A binding site made of greasy side chains mixed with charged ones poses a chemical problem: a partner has to cover the nonpolar surface without stranding a charge away from water. The site here, mostly helical, belongs to a SiaC family regulatory phosphoprotein domain-containing protein from a Flavobacteriales bacterium, and the binder is a nanobody. Every structure and binding effect described here is a prediction, and none has been measured.

Target: MQPFELTPTAKTPRVLLDPGRGVLELSGSSIHENADRFFRPLFDQVRAYLTAPQRTTTVRIELEYFNSSSAKYLLDLLRIVDDGHTGGLTSATLEWAYRADDLDMREAGEDFRGLLDMPVRLVQRRS

Starting nanobody: QVQLVQSGGGLVQAGGSLRLSCAASVRNFRHYFVGWYRQAPGKQRELVADIALGIFTDYADSGKGRFTISRDNAKNTVYLQMNRLKPEDTAVYYCHAAYLLDSDDHAWGQGTQVTVSS

Modelled complex:
Amino acid sequence: MQPFELTPTAKTPRVLLDPGRGVLELSGSSIHENADRFFRPLFDQVRAYLTAPQRTTTVRIELEYFNSSSAKYLLDLLRIVDDGHTGGLTSATLEWAYRADDLDMREAGEDFRGLLDMPVRLVQRRS
Amino acid sequence: QVQLVQSGGGLVQAGGSLRLSCAASVRNFRHYFVGWYRQAPGKQRELVADIALGIFTDYADSGKGRFTISRDNAKNTVYLQMNRLKPEDTAVYYCHAAYLLDSDDHAWGQGTQVTVSS
């Protein structure tokens, strides 16, 4: 499987899926009006990775902001990986990054921890 | 099963304000995707505003800048503050909640009439 990358825009995040390392990274912001069009190809790539995954998989979320429609699609994305984790396909961990002054983003990470079976590590960033 | 009970609404003059409330009977309300919809006579139900994970919002263009959705997780309640109301805002307003992990676990509130007179 080939690596999958998306360049960020003001409204869409940077994406890296590196199947050789078992790493999925999203960074930037997710405030786009057509979240389905953005996320659907990413769902397909993650499902394809999970047909022959690495022993461990790391999901890194470093979003500055996301809107409510993106929150649902982000949860759906994370659940695809979480199902692979609970099904024994890979040992997955979510790393959820937040700025020290962004208590709302930290709380969102706590909410994802309550919604997922895979371990969630909250990672404070300086800026 | 989520159950939603709405309050607020009524008759108001154009330029006025109203606050709608929607209380939920669930233990994990913060894990529901929650929104306000409206339906004017002869029209389809349309999204007004929604909120996820307590704080992340979207607004329809028709109410953007005038309407504010908010959530009080301690009270399992979502609000819609509507300012600078226009006759075009006249509709029945419904709250909707759907469980983030299972969209089949969802419900509508009973609806409340908002009437804006000129």

Numbering runs sequentially along each chain, with no antibody scheme. All mutations are in the nanobody, and each variant builds on the incumbent, the best design so far.

The first variant pairs Phe56Val with Thr57Val in CDR2. Phe56 lies against the target's Tyr65 through Ser68, Met105 and Ala108, while Thr57 only grazes the site. The variant comes out far behind in the prediction, with no reliable binding geometry. Valine probably cannot cover what the ring covers, though the mutations cannot be judged separately.

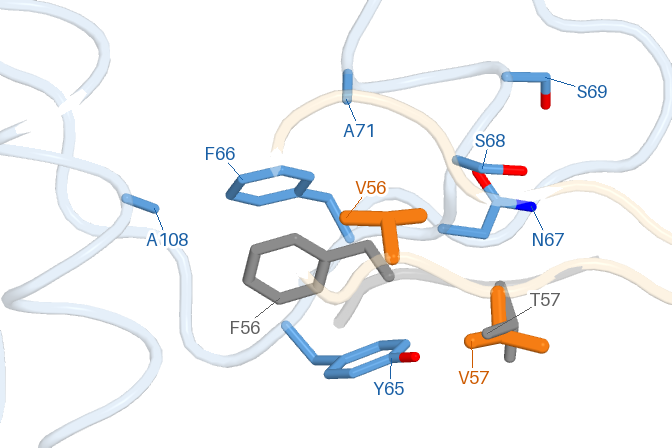
Phe56Val and Thr57Val laid onto the earlier pose near target Phe66 and Ser68, with old side chains gray, new ones orange and target residues blue. Dashes in these pictures mark polar contacts in a single prediction; the text follows the consensus of the predictions, so the two can differ.

Arg30Tyr and Phe56Ile replace the same ring along with a CDR1 arginine that forms salt bridges to the target's Glu107 and Asp111. In the prediction this pair comes out far behind, and its placement is uncertain. Tyrosine has no positive charge to offer the acids, and isoleucine may be a poor substitute for a broad, flat ring.

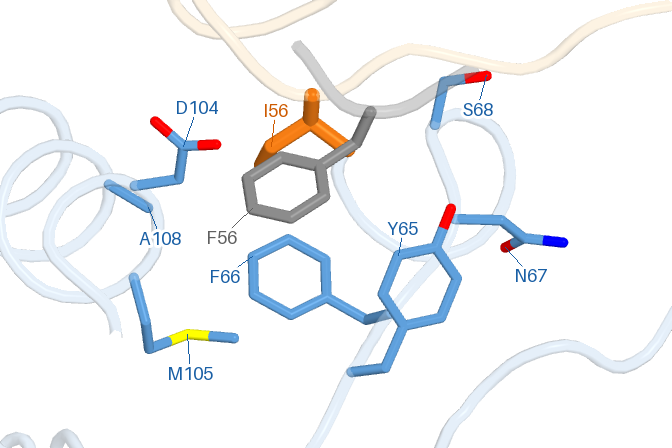
Phe56Ile near target Phe66, Met105 and Ala108.

Ala52Lys and Leu100Phe alter a CDR2 contact with the target's Ser68 and a CDR3 contact with its Leu75. The prediction has the variant coming out far behind, without a dependable pose. Lysine may bring an unwelcome charge near the target's Lys72, or the rigid phenylalanine may fit badly.

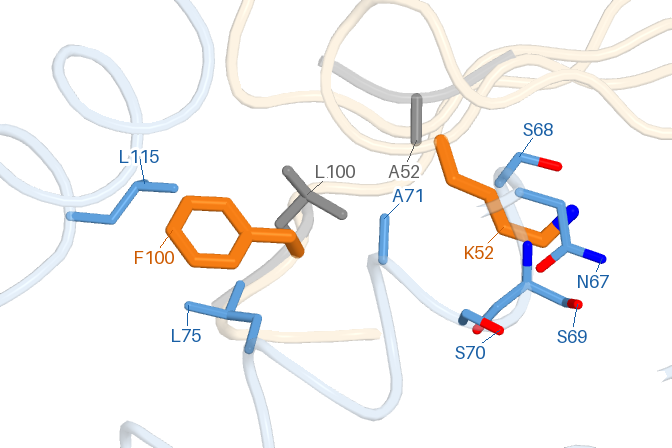
Ala52Lys and Leu100Phe laid onto the earlier pose near target Ser68, Ala71 and Leu75.

Phe56Ile returns alongside Thr57Asp, again changing the widely engaged ring and its lightly touching neighbor. This combination comes out behind in the prediction and cannot be placed with confidence. Three different pairings now share the loss of Phe56, which suggests that the ring matters.

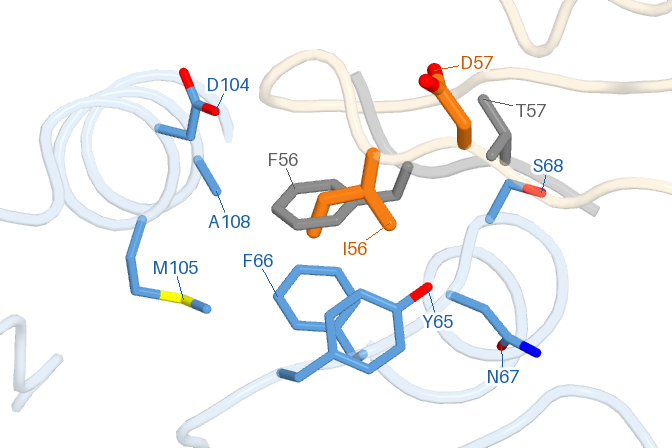
Phe56Ile and Thr57Asp beside target Tyr65, Phe66, Asn67 and Ser68.

Ala52Ser and Leu53Ser put hydroxyls where alanine meets the target's Ser68 and leucine rests against its Phe66, Asp111 and Phe112. The result comes out far behind in the prediction. No trustworthy pose emerges, but small polar side chains would plausibly leave the two target rings poorly covered.

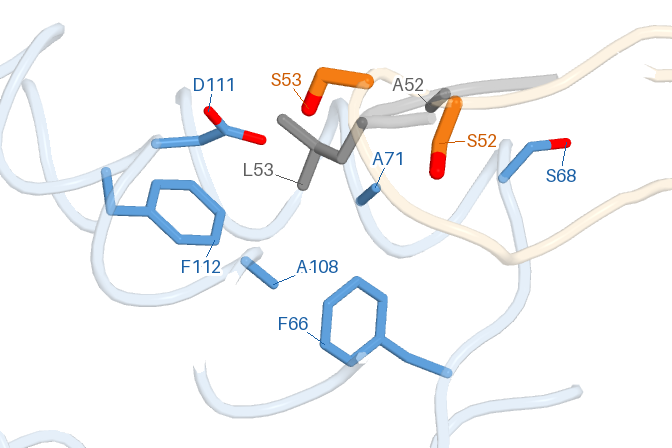
Ala52Ser and Leu53Ser laid onto the earlier pose near target Phe66, Ser68 and Phe112.

Next come Asp50Trp and Leu101Trp. Asp50 hydrogen-bonds to the target's Ser68; Leu101 touches its Leu75, Arg79 and Leu115, and holds Arg79 through a backbone hydrogen bond. With both tryptophans, the design comes out far behind in the prediction and has no settled position. The loss of aspartate's hydrogen bond or crowding by either ring could be responsible.

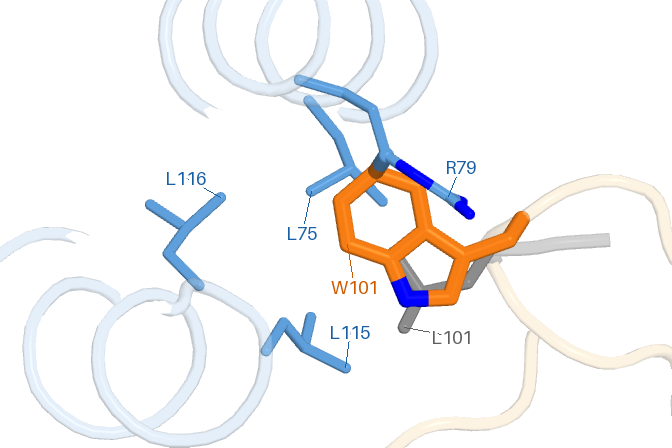
Leu101Trp among target Leu75, Arg79 and Leu115.

Asp50Tyr and Ile51Tyr replace that same hydrogen-bonding aspartate and an isoleucine that just brushes the target's Ser68. The predicted complex comes out behind, its geometry unresolved. A bulky ring may be unable to serve the serine as a short carboxylate does, and replacing Ile51 could also disturb the nanobody's own packing.

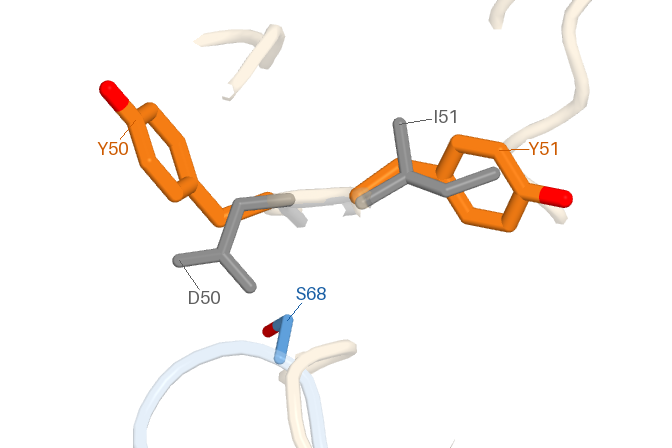
Asp50Tyr and Ile51Tyr laid onto the earlier pose beside target Ser68.

Leu53Asn and Tyr99His change the leucine facing the target's Phe66 and Phe112, and a tyrosine in marginal contact with its Leu115. The pair comes out far behind in the prediction, again lacking a credible pose. Asparagine is close to leucine in size, so this result and the serine one together hint that polarity is the trouble at position 53.

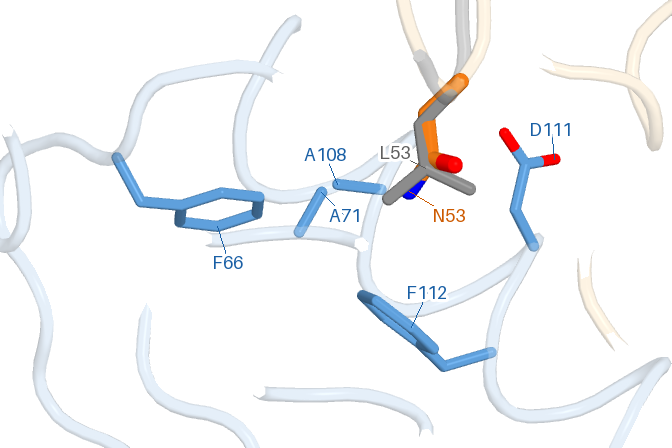
Leu53Asn near target Phe66, Asp111 and Phe112.

Ala52Met and Leu100Ile revisit the residues touching the target's Ser68 and Leu75, respectively. This variant comes out far ahead in the prediction and becomes the incumbent. Met52 reaches the target's Ala71, Lys72 and Leu75, while Ile100 keeps the Leu75 contact. Nearby, the nanobody's Leu53 gains target Leu115, and its Ile55 gains Met105 and Ala108. In exchange, its Phe56 leaves target Met105, and its Asp58 loses hydrogen bonds to Asn67 and Ser68. Methionine likely supplies nonpolar reach that alanine and serine lack, without lysine's charge, although its effect is not isolated.

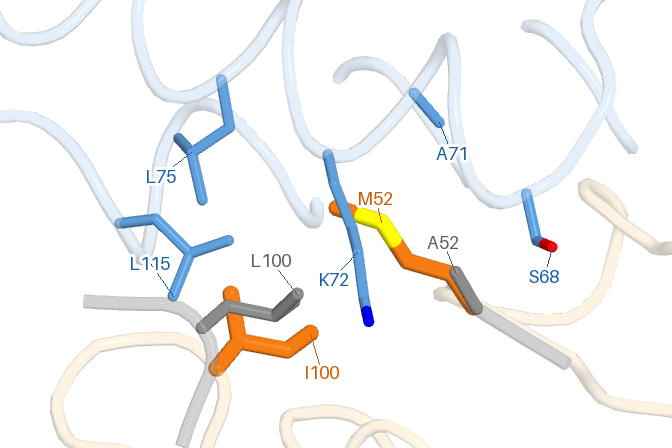
Ala52Met and Leu100Ile with target Ala71, Lys72, Leu75 and Leu115.

On this new background come Phe33Leu and Phe56Tyr. Phe33, in CDR1, leans on the target's Ser68 and Lys72, and Phe56 now nestles among its Leu63, Phe66, Ala71, Ala108 and Phe112. The variant comes out far behind in the prediction, with no clear docking arrangement. That nonpolar pocket may have no room or partner for a hydroxyl, and leucine offers less surface at position 33.

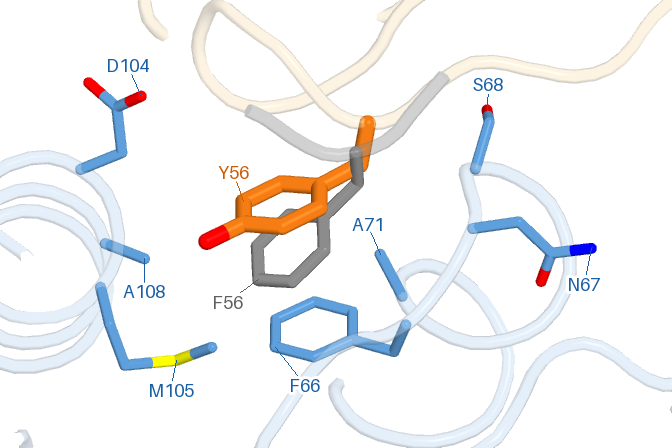
Phe56Tyr near target Phe66, Ala71 and Ala108.

Leu53Met and Asp58Phe change a leucine touching the target's Asp111, Phe112 and Leu115, and an aspartate that now merely rests on its Asn67. Together they come out ahead in the prediction, and both carry forward. Met53 keeps Asp111 and Phe112, while Phe58 only skims the target's Ser68. These contacts do not explain the gain, though Asp58 may have become dispensable after losing its hydrogen bonds.

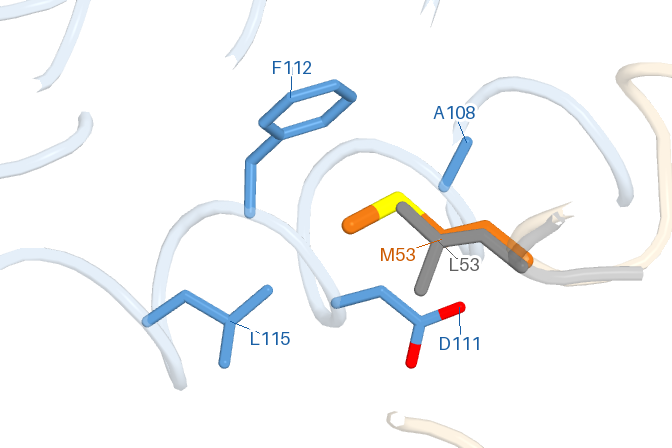
Leu53Met beside target Asp111, Phe112 and Leu115.

Thr57Ile and Leu101Ser follow. In the incumbent, Thr57 shares a backbone-to-backbone hydrogen bond with the target's Ser68, and Leu101 lies against its Arg79 and Leu115. The prediction sees this design come out far behind. Ile57 makes only glancing contacts, Ser101 hardly reaches Arg79, and the nanobody's Met52 loses target Ala71, Lys72 and Leu75. Weakening two separate footholds seems to loosen the interface between them.

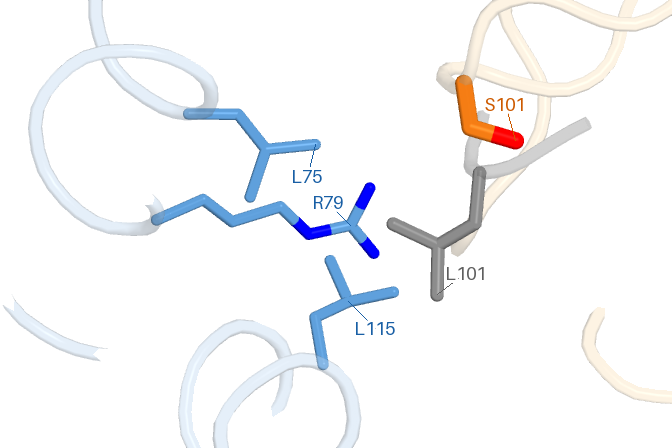
Leu101Ser near target Leu75, Arg79 and Leu115.

Met53Phe replaces the methionine on the target's Asp111 and Phe112, while Ile100Leu restores the original residue where isoleucine meets its Leu75 and Leu115. Coming out ahead in the prediction, this variant takes over as the incumbent. Phe53 adds Leu115 and Leu100 adds the target's Lys72, although the nanobody's Arg30 gives up its salt bridge to Glu107. Fuller coverage of the hydrophobic surface probably outweighs that loss, and isoleucine appears not to be essential at position 100.

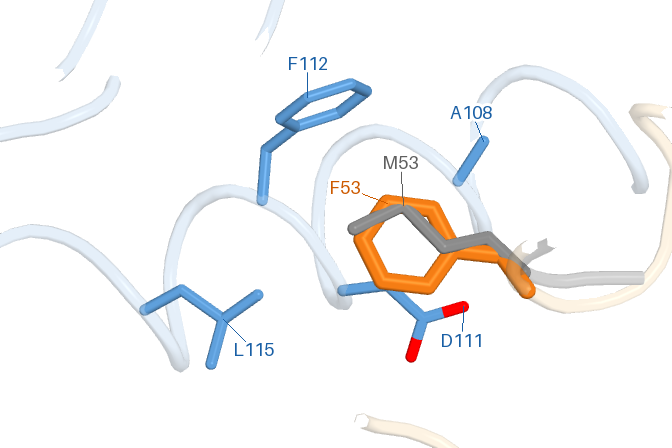
Met53Phe with target Asp111, Phe112 and Leu115.

Arg30Lys and Asp50Tyr alter the remaining salt bridge, to the target's Asp111, and the hydrogen bond to its Ser68. The variant comes out far behind in the prediction, its orientation uncertain. Lysine keeps the charge but not arginine's shape; still, a ring at position 50 has accompanied a setback each time, making it a likely contributor.

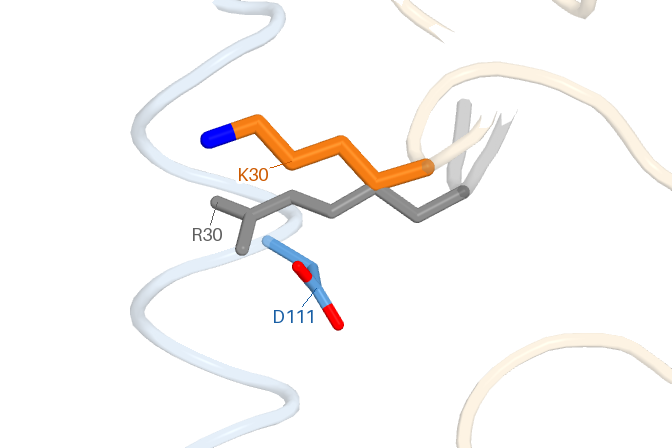
Arg30Lys laid onto the earlier pose beside target Asp111.

His31Arg and Leu101His replace a histidine lying on the target's Gly114 and Leu115, and the leucine engaging its Arg79 and Leu115. In the prediction they come out far behind and yield no convincing complex. Both add polarity around Leu115, and histidine, like tryptophan and serine, may not reproduce leucine's fit.

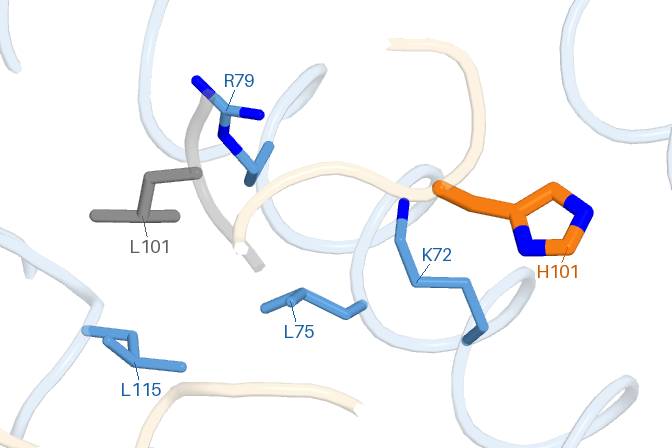
Leu101His laid onto the earlier pose near target Arg79 and Leu115.

The best design overall is the incumbent produced by Met53Phe and Ile100Leu. It differs from the start by Ala52Met, Leu53Phe and Asp58Phe, comes out far ahead of it in the prediction, and has a confidently modelled interface.

Final nanobody: QVQLVQSGGGLVQAGGSLRLSCAASVRNFRHYFVGWYRQAPGKQRELVADIMFGIFTFYADSGKGRFTISRDNAKNTVYLQMNRLKPEDTAVYYCHAAYLLDSDDHAWGQGTQVTVSS

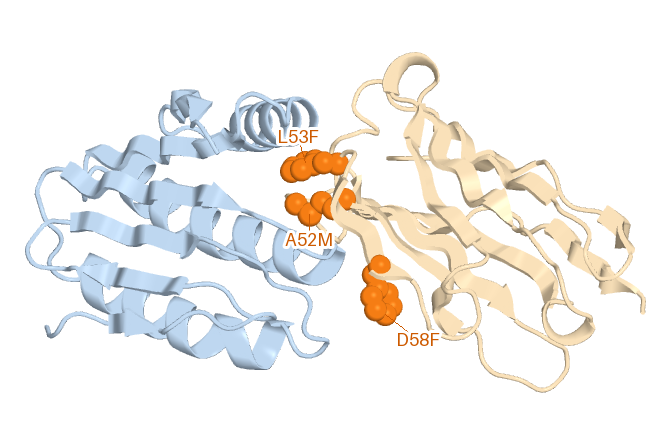
The whole final complex, with the target pale blue, the nanobody pale orange and side chains that differ from the start as orange spheres.

Since mutations always came in pairs, the preferences at single positions are inferences. The predictions favor a hydrophobic core built from CDR2: a long, uncharged methionine at nanobody position 52 against the target's Ala71, Lys72, Leu75 and Phe112; a large nonpolar residue at 53, with phenylalanine in the best design, over Phe112 and Leu115; and phenylalanine at 56 in the pocket around Leu63 and Phe66. The nanobody's Ile55, Phe33 and His31 extend that surface, and its leucines at 100 and 101 cover target Leu75 and Leu115. Position 58 accepts phenylalanine but makes little contact.

Around this core, the predictions favor keeping a few polar anchors: the nanobody's Arg30 to target Asp111, its Asp50 and Thr57 backbone to Ser68, and its Leu101 backbone to Arg79. They disfavor polar or charged side chains at 52 and 53, rings at 50, phenylalanine at 100, and every replacement tried for Phe56 or Leu101.